# Tuning a nanobody against archaeal inosine-5'-monophosphate dehydrogenase

The target is an archaeal inosine-5'-monophosphate dehydrogenase, possibly a single domain of it: METEIPVRDIMARPVITIDSEVDVVKAANKMFSANVGSLIVIHDDQPMGIITERDLVGKIVARAANPKEVKVGDVMSSPLITVHPDVSLSDAAIKMLKSGVKRLPVISSEGKLVGIITDTDLVSGSASIGMGEILSHLIEMHRESVHFEDQREMIRGICERCGQISDFLESVNGELLCWSCRDGNR

The starting nanobody, numbered sequentially along its chain, is: QVQLQESGGGLVQAGGSLRLSCAASGSISSITYMDWDRQAPGKQRELVATIYRRGTIVYADSVKGRFTISRDNAKNTVYLQMNSLKPEDTAVYYCNALISIADKPERLYWGQGTQVTVSS

Folding the sequences together gives this model.
């Protein structure tokens, strides 16, 4: 059994890109028309960052910001977290977990963007060729991370149920709620 | 860990000016944007002005030409210069920012708010 399948054998090609200096409306249109959830951001032929649908939702739409006035480079994630085409699927999965990302651009030794690999690609590739060990590594890394998080930060913000500002928000079923909305959640 | 502190609010006559400040403190890796929102009694909160990390600025239509947002990156501080104030500008003004700490996912932080009252 070959457990060291390289990223280049699974990665998606071609990679859909956008220039950092265009507005986010153009990014949204390109994501929609190309049926992709993310774009690699380029400037002067250099990969600069990544912009995702979640960036558009969280940094533009949810804030009612005018998307014609915001550039891709303003809201992209940078610098890029990347992998080499020769890296194994297992090592790519570990890097996704350690970096907190679901997608890795694939960049050659010459600095060329040659592909992109997603967590979905890793799962599908693992299932197709019987490499369940990748999933085991992902699970183990998650368990270790959860073990060391024992101190709650003071979260100040707006309660997602009532809209009031609170110094002590807490996540309940995926919503950040103030203490009174937590009581009433039952 | 991260805290936002507003200052500069107060009572002012219509046509007057105020300058608000908001300082972000703590172990900050990056700030995607800092902005000012306001909420008048009985009204919905609204975005007033935003400054993004790379310097792009966006204003609400109701304040364009009268308000100016600016930033001091060395102090992680944003300012709102409010000129030609109207009674309709009376509200609690909140600073907020989308901030990343030590490679952790970005989180939204809010200040406590500062009252601006414009008398006629």
């Amino acid at each position: 059994m070959e457990t060291e399948i390289p990223v280049r054998d699974i990665m998606a090609r071609p990679v859909i890109t956008i220039d950092s200096e265009v507005d986010v409306v153009k990014a949204a249109n390109k994501m929609f028309s190309a049926n992709v959830g993310s774009l690699i951001v380029i400037h002067d032929d250099q990969p600069m960052g990544i912009i995702t649908e979640r960036d558009l939702v969280g940094k533009i739409v949810a804030r009612a910001a005018n998307p014609k006035e915001v550039k891709v480079g303003d809201v992209m994630s940078s610098p890029l977290i990347t992998v080499h085409p020769d890296v194994s699927l297992s090592d790519a999965a570990i890097k996704m977990l350690k970096s907190g990302v679901k997608r890795l651009p694939v960049i050659s030794s010459e600095g060329k963007l040659v592909g992109i690999i997603t967590d979905t690609d890793l799962v599908s590739g693992s299932a197709s060729i019987g490499m369940g060990e990748i999933l085991s590594h992902l699970i183990e890394m998650h368990r270790e991370s959860v073990h060391f998080e024992d101190q709650r930060e003071m979260i100040r913000g707006i309660c997602e149920r009532c809209g009031q500002i609170s110094d002590f928000l807490e996540s309940v079923n995926g919503e950040l709620l103030c203490w009174s909305c937590r009581d009433g959640n039952r | 860990q991260v805290q936002l502190q507003e200052s500069g609010g107060g009572l002012v006559q219509a046509g007057g000016s105020l300058r608000l400040s908001c300082a972000a403190s703590g172990s900050i890796s990056s700030i995607t944007y800092m902005d000012w929102d306001r909420q008048a009694p009985g009204k919905q909160r609204e975005l007033v002005a935003t400054i993004y990390r790379r310097g792009t600025i966006v204003y609400a239509d109701s304040v364009k030409g009268r308000f100016t947002i600016s930033r001091d990156n060395a102090k992680n501080t944003v300012y709102l210069q409010m000129n030609s104030l109207k009674p309709e500008d009376t509200a609690v003004y909140y600073c907020n920012a989308l901030i990343s700490i030590a490679d952790k996912p970005e989180r939204l932080y809010w200040g406590q708010g500062t009252q601006v009252t414009v008398s006629s």

Every structure and binding outcome here comes from a computer prediction, and none from a laboratory measurement.

## The CDR loops around target K59 and D74

Round 1 makes the substitution T32Y in CDR1, where threonine rests against target K59. Compared with the starting design, our first reference, predicted affinity decreases sharply. No reliable binding pose emerges, perhaps because the ring is too bulky here.

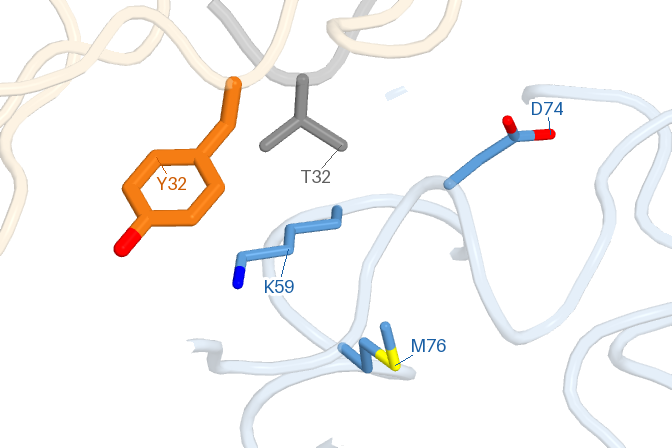
T32Y near target K59, D74 and M76, with the old side chain in gray, the new one in orange and target residues in blue. The close-ups each come from a single predicted structure, whose polar contacts are dashed; the description keeps to bonds found in a majority of the models.

Round 2 tries R54N in CDR2. The arginine forms a salt bridge with target E21, hydrogen-bonds to the G73 backbone and lies against G73 and D74. The variant underperforms in silico. Asparagine hydrogen-bonds to G73 and D74 but gives up E21. The pose also moves, breaking CDR3 and framework contacts with target E153 and R156, which may contribute.

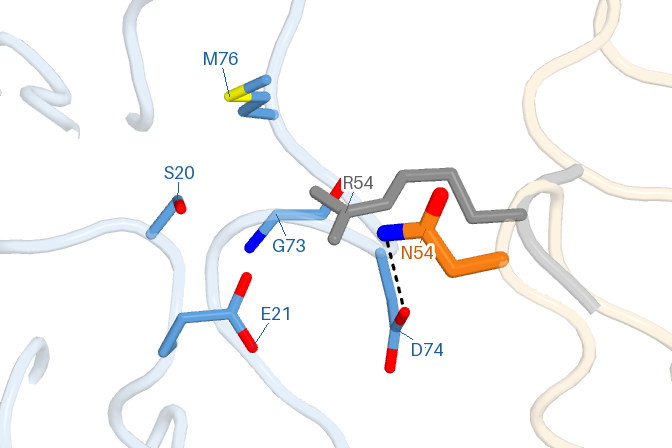
R54N beside target E21, G73 and D74.

Round 3 pairs E106D with Y109F in CDR3. Binder E106 makes a salt bridge with target K59, while Y109 grazes target E153. The result is a large predicted loss, with no dependable pose. A shorter acid might struggle to reach the lysine, but the missing hydroxyl could also matter.

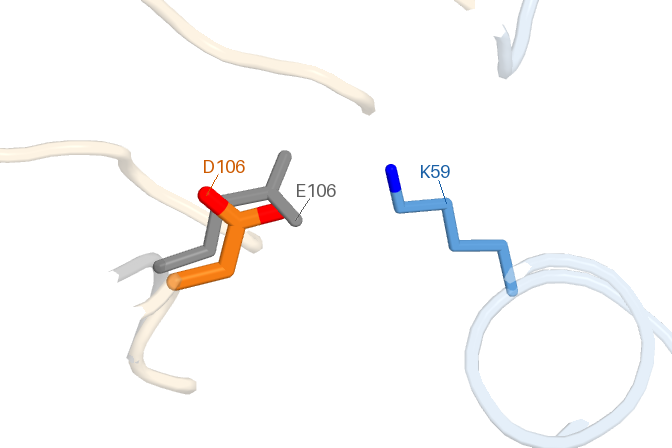
E106D and target K59, with the variant overlaid on the earlier pose.

In round 4, CDR2 receives Y52R and V58K. The tyrosine hydrogen-bonds to target R63 and the K59 backbone and covers V70, D74 and V75; the valine only brushes target N66, E69 and V70. The pair is predicted to weaken binding greatly, and its placement is uncertain. Adding positive charge near target K59 and R63 while removing a ring from the valines is plausibly costly.

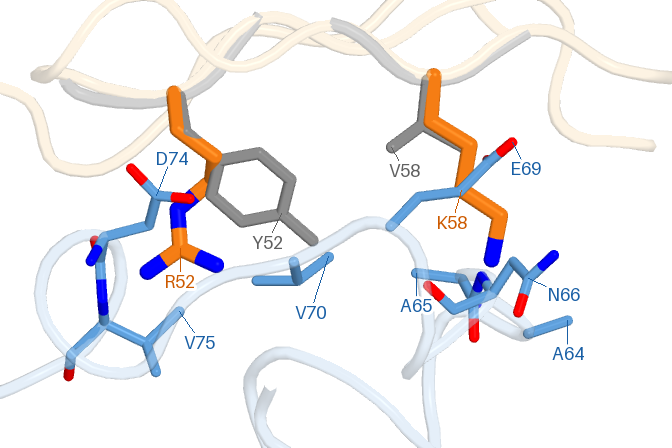
Y52R and V58K overlaid on the earlier pose, near target E69, V70, D74 and V75.

Round 5 combines R54L and R107E, replacing the arginines that pair with target E21 and E153, respectively. Predicted affinity holds about level. Leucine still lies against target G73 and D74, while the glutamate finds no lasting partner. These salt bridges seem dispensable, although opposing effects could be cancelling.

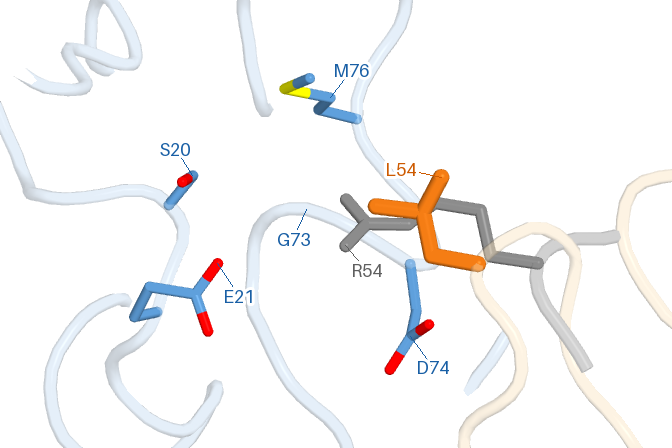
R54L near target E21, G73 and D74.

Round 6 introduces Y52L and T56L. Binder Y52 contacts target K59, R63, V70, D74 and V75, and T56 hydrogen-bonds to D74. This design underperforms badly in silico and yields no trustworthy pose. Leucine can replace neither hydroxyl, so lost hydrogen bonds are a possible cause.

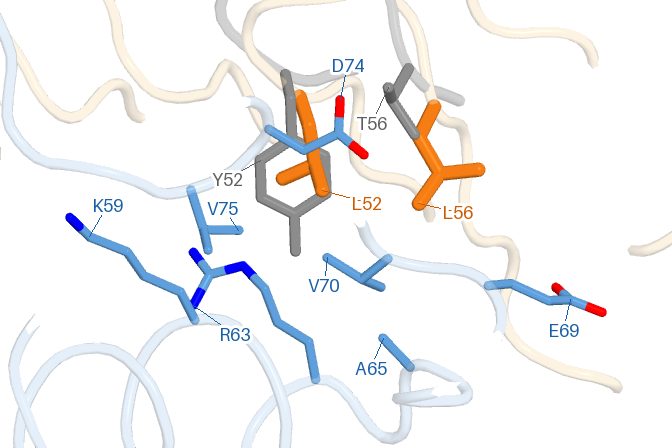
Y52L and T56L among target K59, R63, V70, D74 and V75.

Round 7 tests R54T, again removing the arginine that reaches target E21. Predicted binding is essentially unchanged. Threonine hydrogen-bonds to target D74, and the pose shifts, taking binder T32 and Y52 away from target K59. Asparagine also bonded to D74, so the contacts do not explain their different outcomes.

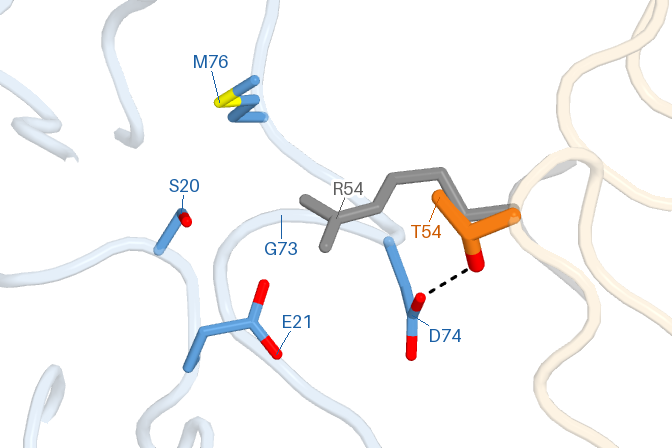
R54T beside target E21, G73 and D74.

Round 8 joins R54N to E106Y, changing the partners of target E21 and K59. A steep predicted loss follows, with no convincing pose. R54N alone costs less, suggesting that tyrosine at 106 adds damage, at least in this combination.

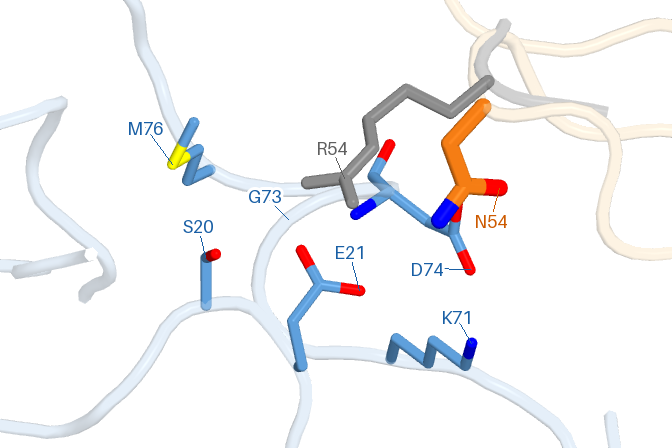
R54N near target E21, G73 and D74, with the variant overlaid on the earlier pose.

## CDR3 near target S99 and CDR2 near K71

Round 9 makes K104R and L108E in CDR3. The lysine has no stable target contact, and the leucine just skims target R156. Predicted affinity increases, and this design becomes the reference. The arginine hydrogen-bonds to the backbone of target S99, the glutamate has no regular partner, and contacts with target E153, I158 and I165 disappear. Arginine's longer reach may help anchor the loop, though neither substitution is tested alone.

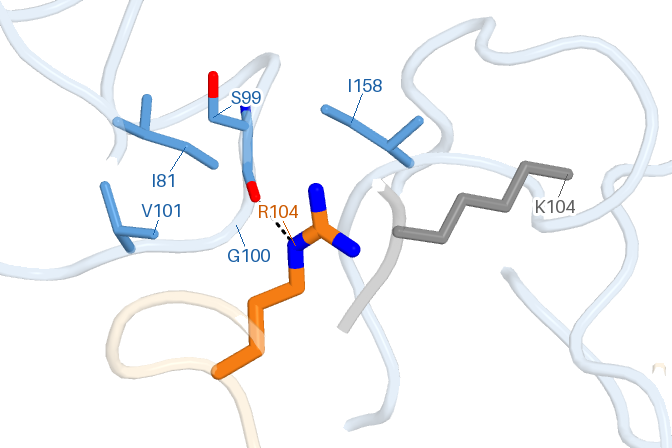
K104R near target S99, G100 and V101, with the old binder overlaid on the new pose.

Round 10 applies R54L to this reference, where the arginine still pairs with target E21 and lies against G73 and D74. The variant outperforms it in silico and takes over as the reference. Leucine keeps the G73 and D74 contacts, including a backbone hydrogen bond to D74, and adds packing against target K71. A snug nonpolar fit may be worth more here than the salt bridge. Round 5 showed no predicted gain, but it included R107E and lacked the round 9 substitutions.

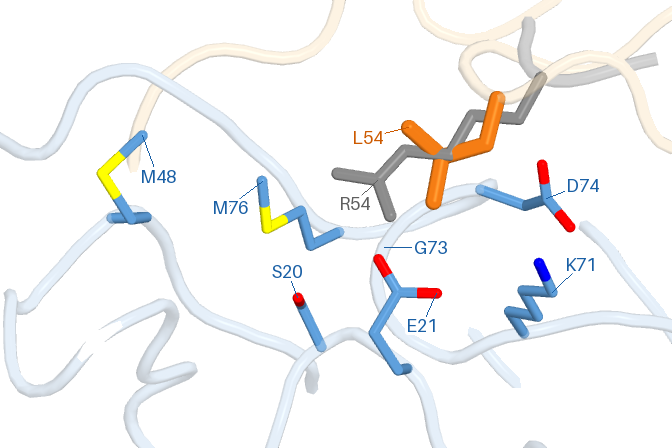
R54L among target E21, K71, G73 and D74.

## Around target V70 and the P79–I81 strand

Round 11 brings T56Y and A102W. Binder T56 touches target V70 and hydrogen-bonds to D74; A102 makes backbone hydrogen bonds with target S77 and P79 and nestles against L80 and I81. Predicted affinity falls a long way. Tryptophan reaches a broad patch including target I40, I50 and I116, but the S77 bond is gone, and tyrosine trades D74 for the N66 backbone. The extra bulk may disturb well-placed hydrogen bonds, and broader contact does not compensate.

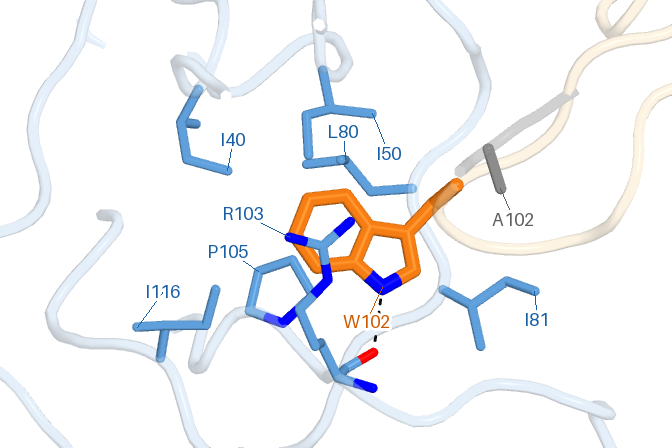
A102W among target I40, I50, L80, I81 and I116.

Round 12 tries L54I, where leucine sits against target K71, G73 and D74. It is predicted to weaken binding. Isoleucine keeps those partners, but binder L47, R53 and T56 lose contacts with target R63, G73 and V70, respectively. Branching nearer the backbone may nudge the loop, although the similarly branched threonine was tolerated in place of arginine in the starting design.

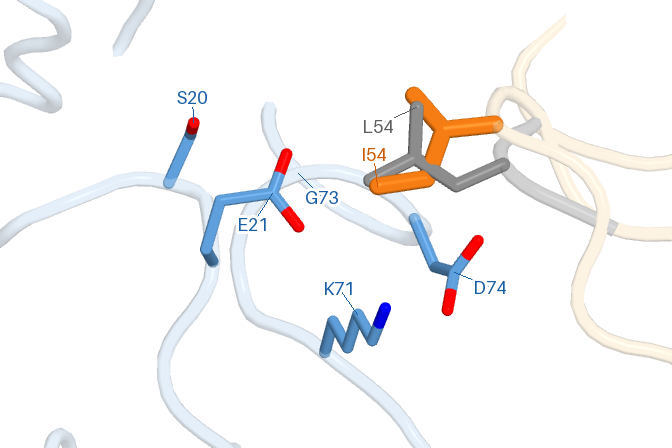
L54I beside target K71, G73 and D74.

Round 13 combines R104G and E106D. Binder R104 bonds to the target S99 backbone, and E106 now pairs with the target's own R54. The design underperforms by a wide margin in silico. Glycine makes no lasting contact, aspartate pairs with target K59, and binder S100 loses its hydrogen bond to target S77. Losing the arginine and loosening the loop could be responsible, but E106D also featured in round 3.

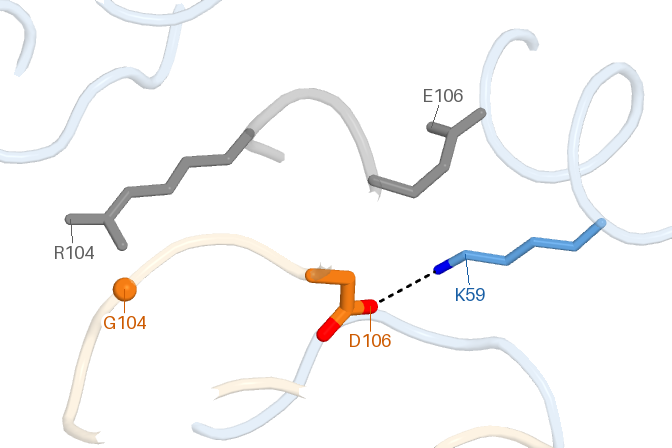
R104G and E106D with target K59, the old binder overlaid on the new pose.

Round 14 makes T56S and R107K. The threonine contacts target V70 and D74, while the arginine no longer has a steady partner. There is no clear predicted gain or loss, so the reference stays. Serine keeps the D74 hydrogen bond and exchanges V70 packing for a bond to the E69 backbone; lysine remains unengaged. A small hydroxyl-bearing side chain appears sufficient at 56.

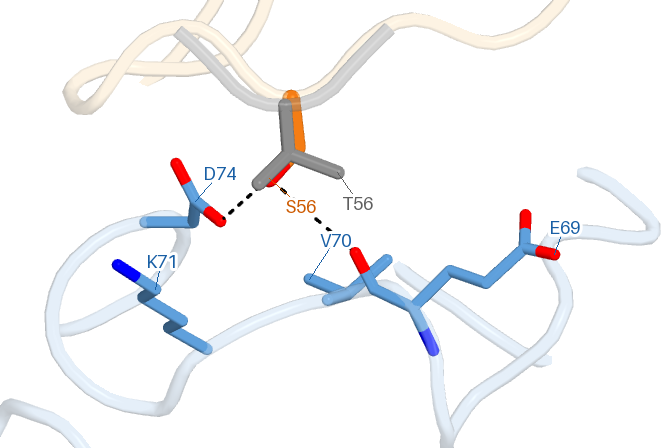
T56S near target E69, V70 and D74.

## Target R63 and the S77–P79 loop

Round 15 couples D35E with T56S. Binder D35, in CDR1, forms a salt bridge with target R63, and T56 meets V70 and D74. Predicted affinity decreases. The salt bridge survives and serine bonds as before, but the pose shifts: binder T32 leaves target V75, and Y33 and S100 leave K59. Since T56S was tolerated in round 14, the longer acid is the likelier cause.

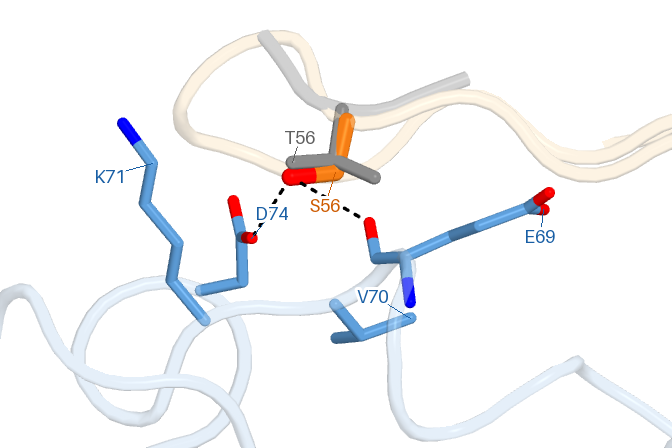
T56S with target E69, V70 and D74.

Round 16 introduces Y33S and R53H. The tyrosine lies against target K59 and R63 and hydrogen-bonds to R63; the arginine bonds to the target G73 and M76 backbones and touches D74. The variant performs on a par with the reference in silico and is not carried forward. Serine retains the R63 bond, and histidine keeps only the D74 contact. Binder T50 and Y52 now press against R63, perhaps offsetting the losses.

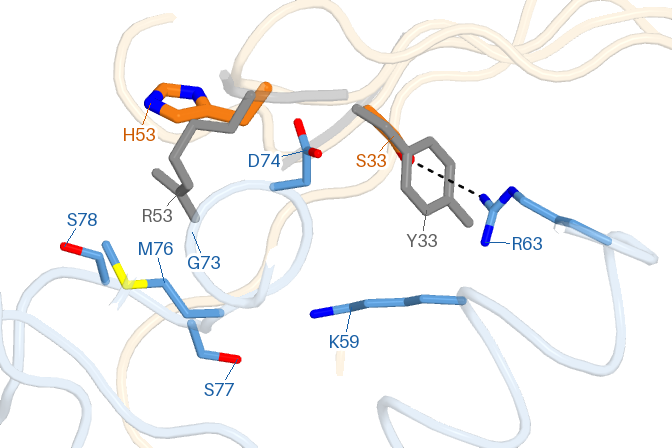
R53H and Y33S near target K59, R63, G73, D74 and M76.

Round 17 tests A102P, replacing the alanine that bonds to target S77 and P79 and touches L80 and I81. Predicted affinity barely moves, and the reference stands. Proline, which has no backbone NH to donate, makes no stable contact. The pose shifts, and new contacts, including binder R53 with target M76 and binder P105 with target S99, may compensate.

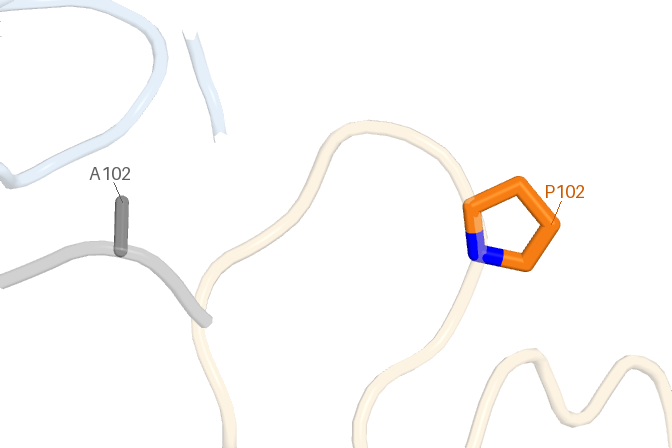
A102P, with the old binder overlaid on the new pose and no target residue close enough to draw.

## The whole interface

The best design is the round 10 reference, carrying R54L, K104R and L108E: QVQLQESGGGLVQAGGSLRLSCAASGSISSITYMDWDRQAPGKQRELVATIYRLGTIVYADSVKGRFTISRDNAKNTVYLQMNSLKPEDTAVYYCNALISIADRPEREYWGQGTQVTVSS

It far outperforms the starting design in silico, although its modelled interface is only moderately confident.

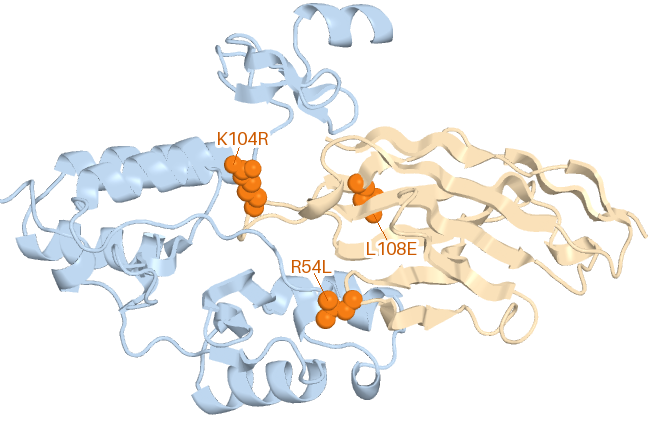
The final complex, with the target in pale blue, the binder in pale orange and the substituted side chains as orange spheres.

The predictions favor a binder that surrounds target R63 with a short acid at 35 and hydroxyls at 33 and 50. They favor keeping the compact T32 and aromatic Y52 against target K59 and V75. Around target K71, G73 and D74, the preferred choices are leucine at 54, given the revised CDR3, and threonine or serine at 56.

In CDR3, binder residues 100–102 follow target S77–I81, while binder D103, which was never varied, pairs with target R103. The predictions favor arginine at 104, reaching target S99, in company with E108. Glutamate is the safer choice at 106, though its replacements always came with other substitutions.

The modelled results argue against tyrosine at 32 and asparagine or isoleucine at 54. More tentatively, they discourage replacing Y52, lengthening D35, or adding bulk at 56 and 102. On this target, a well-fitting side chain can bring a predicted gain even at the cost of a salt bridge.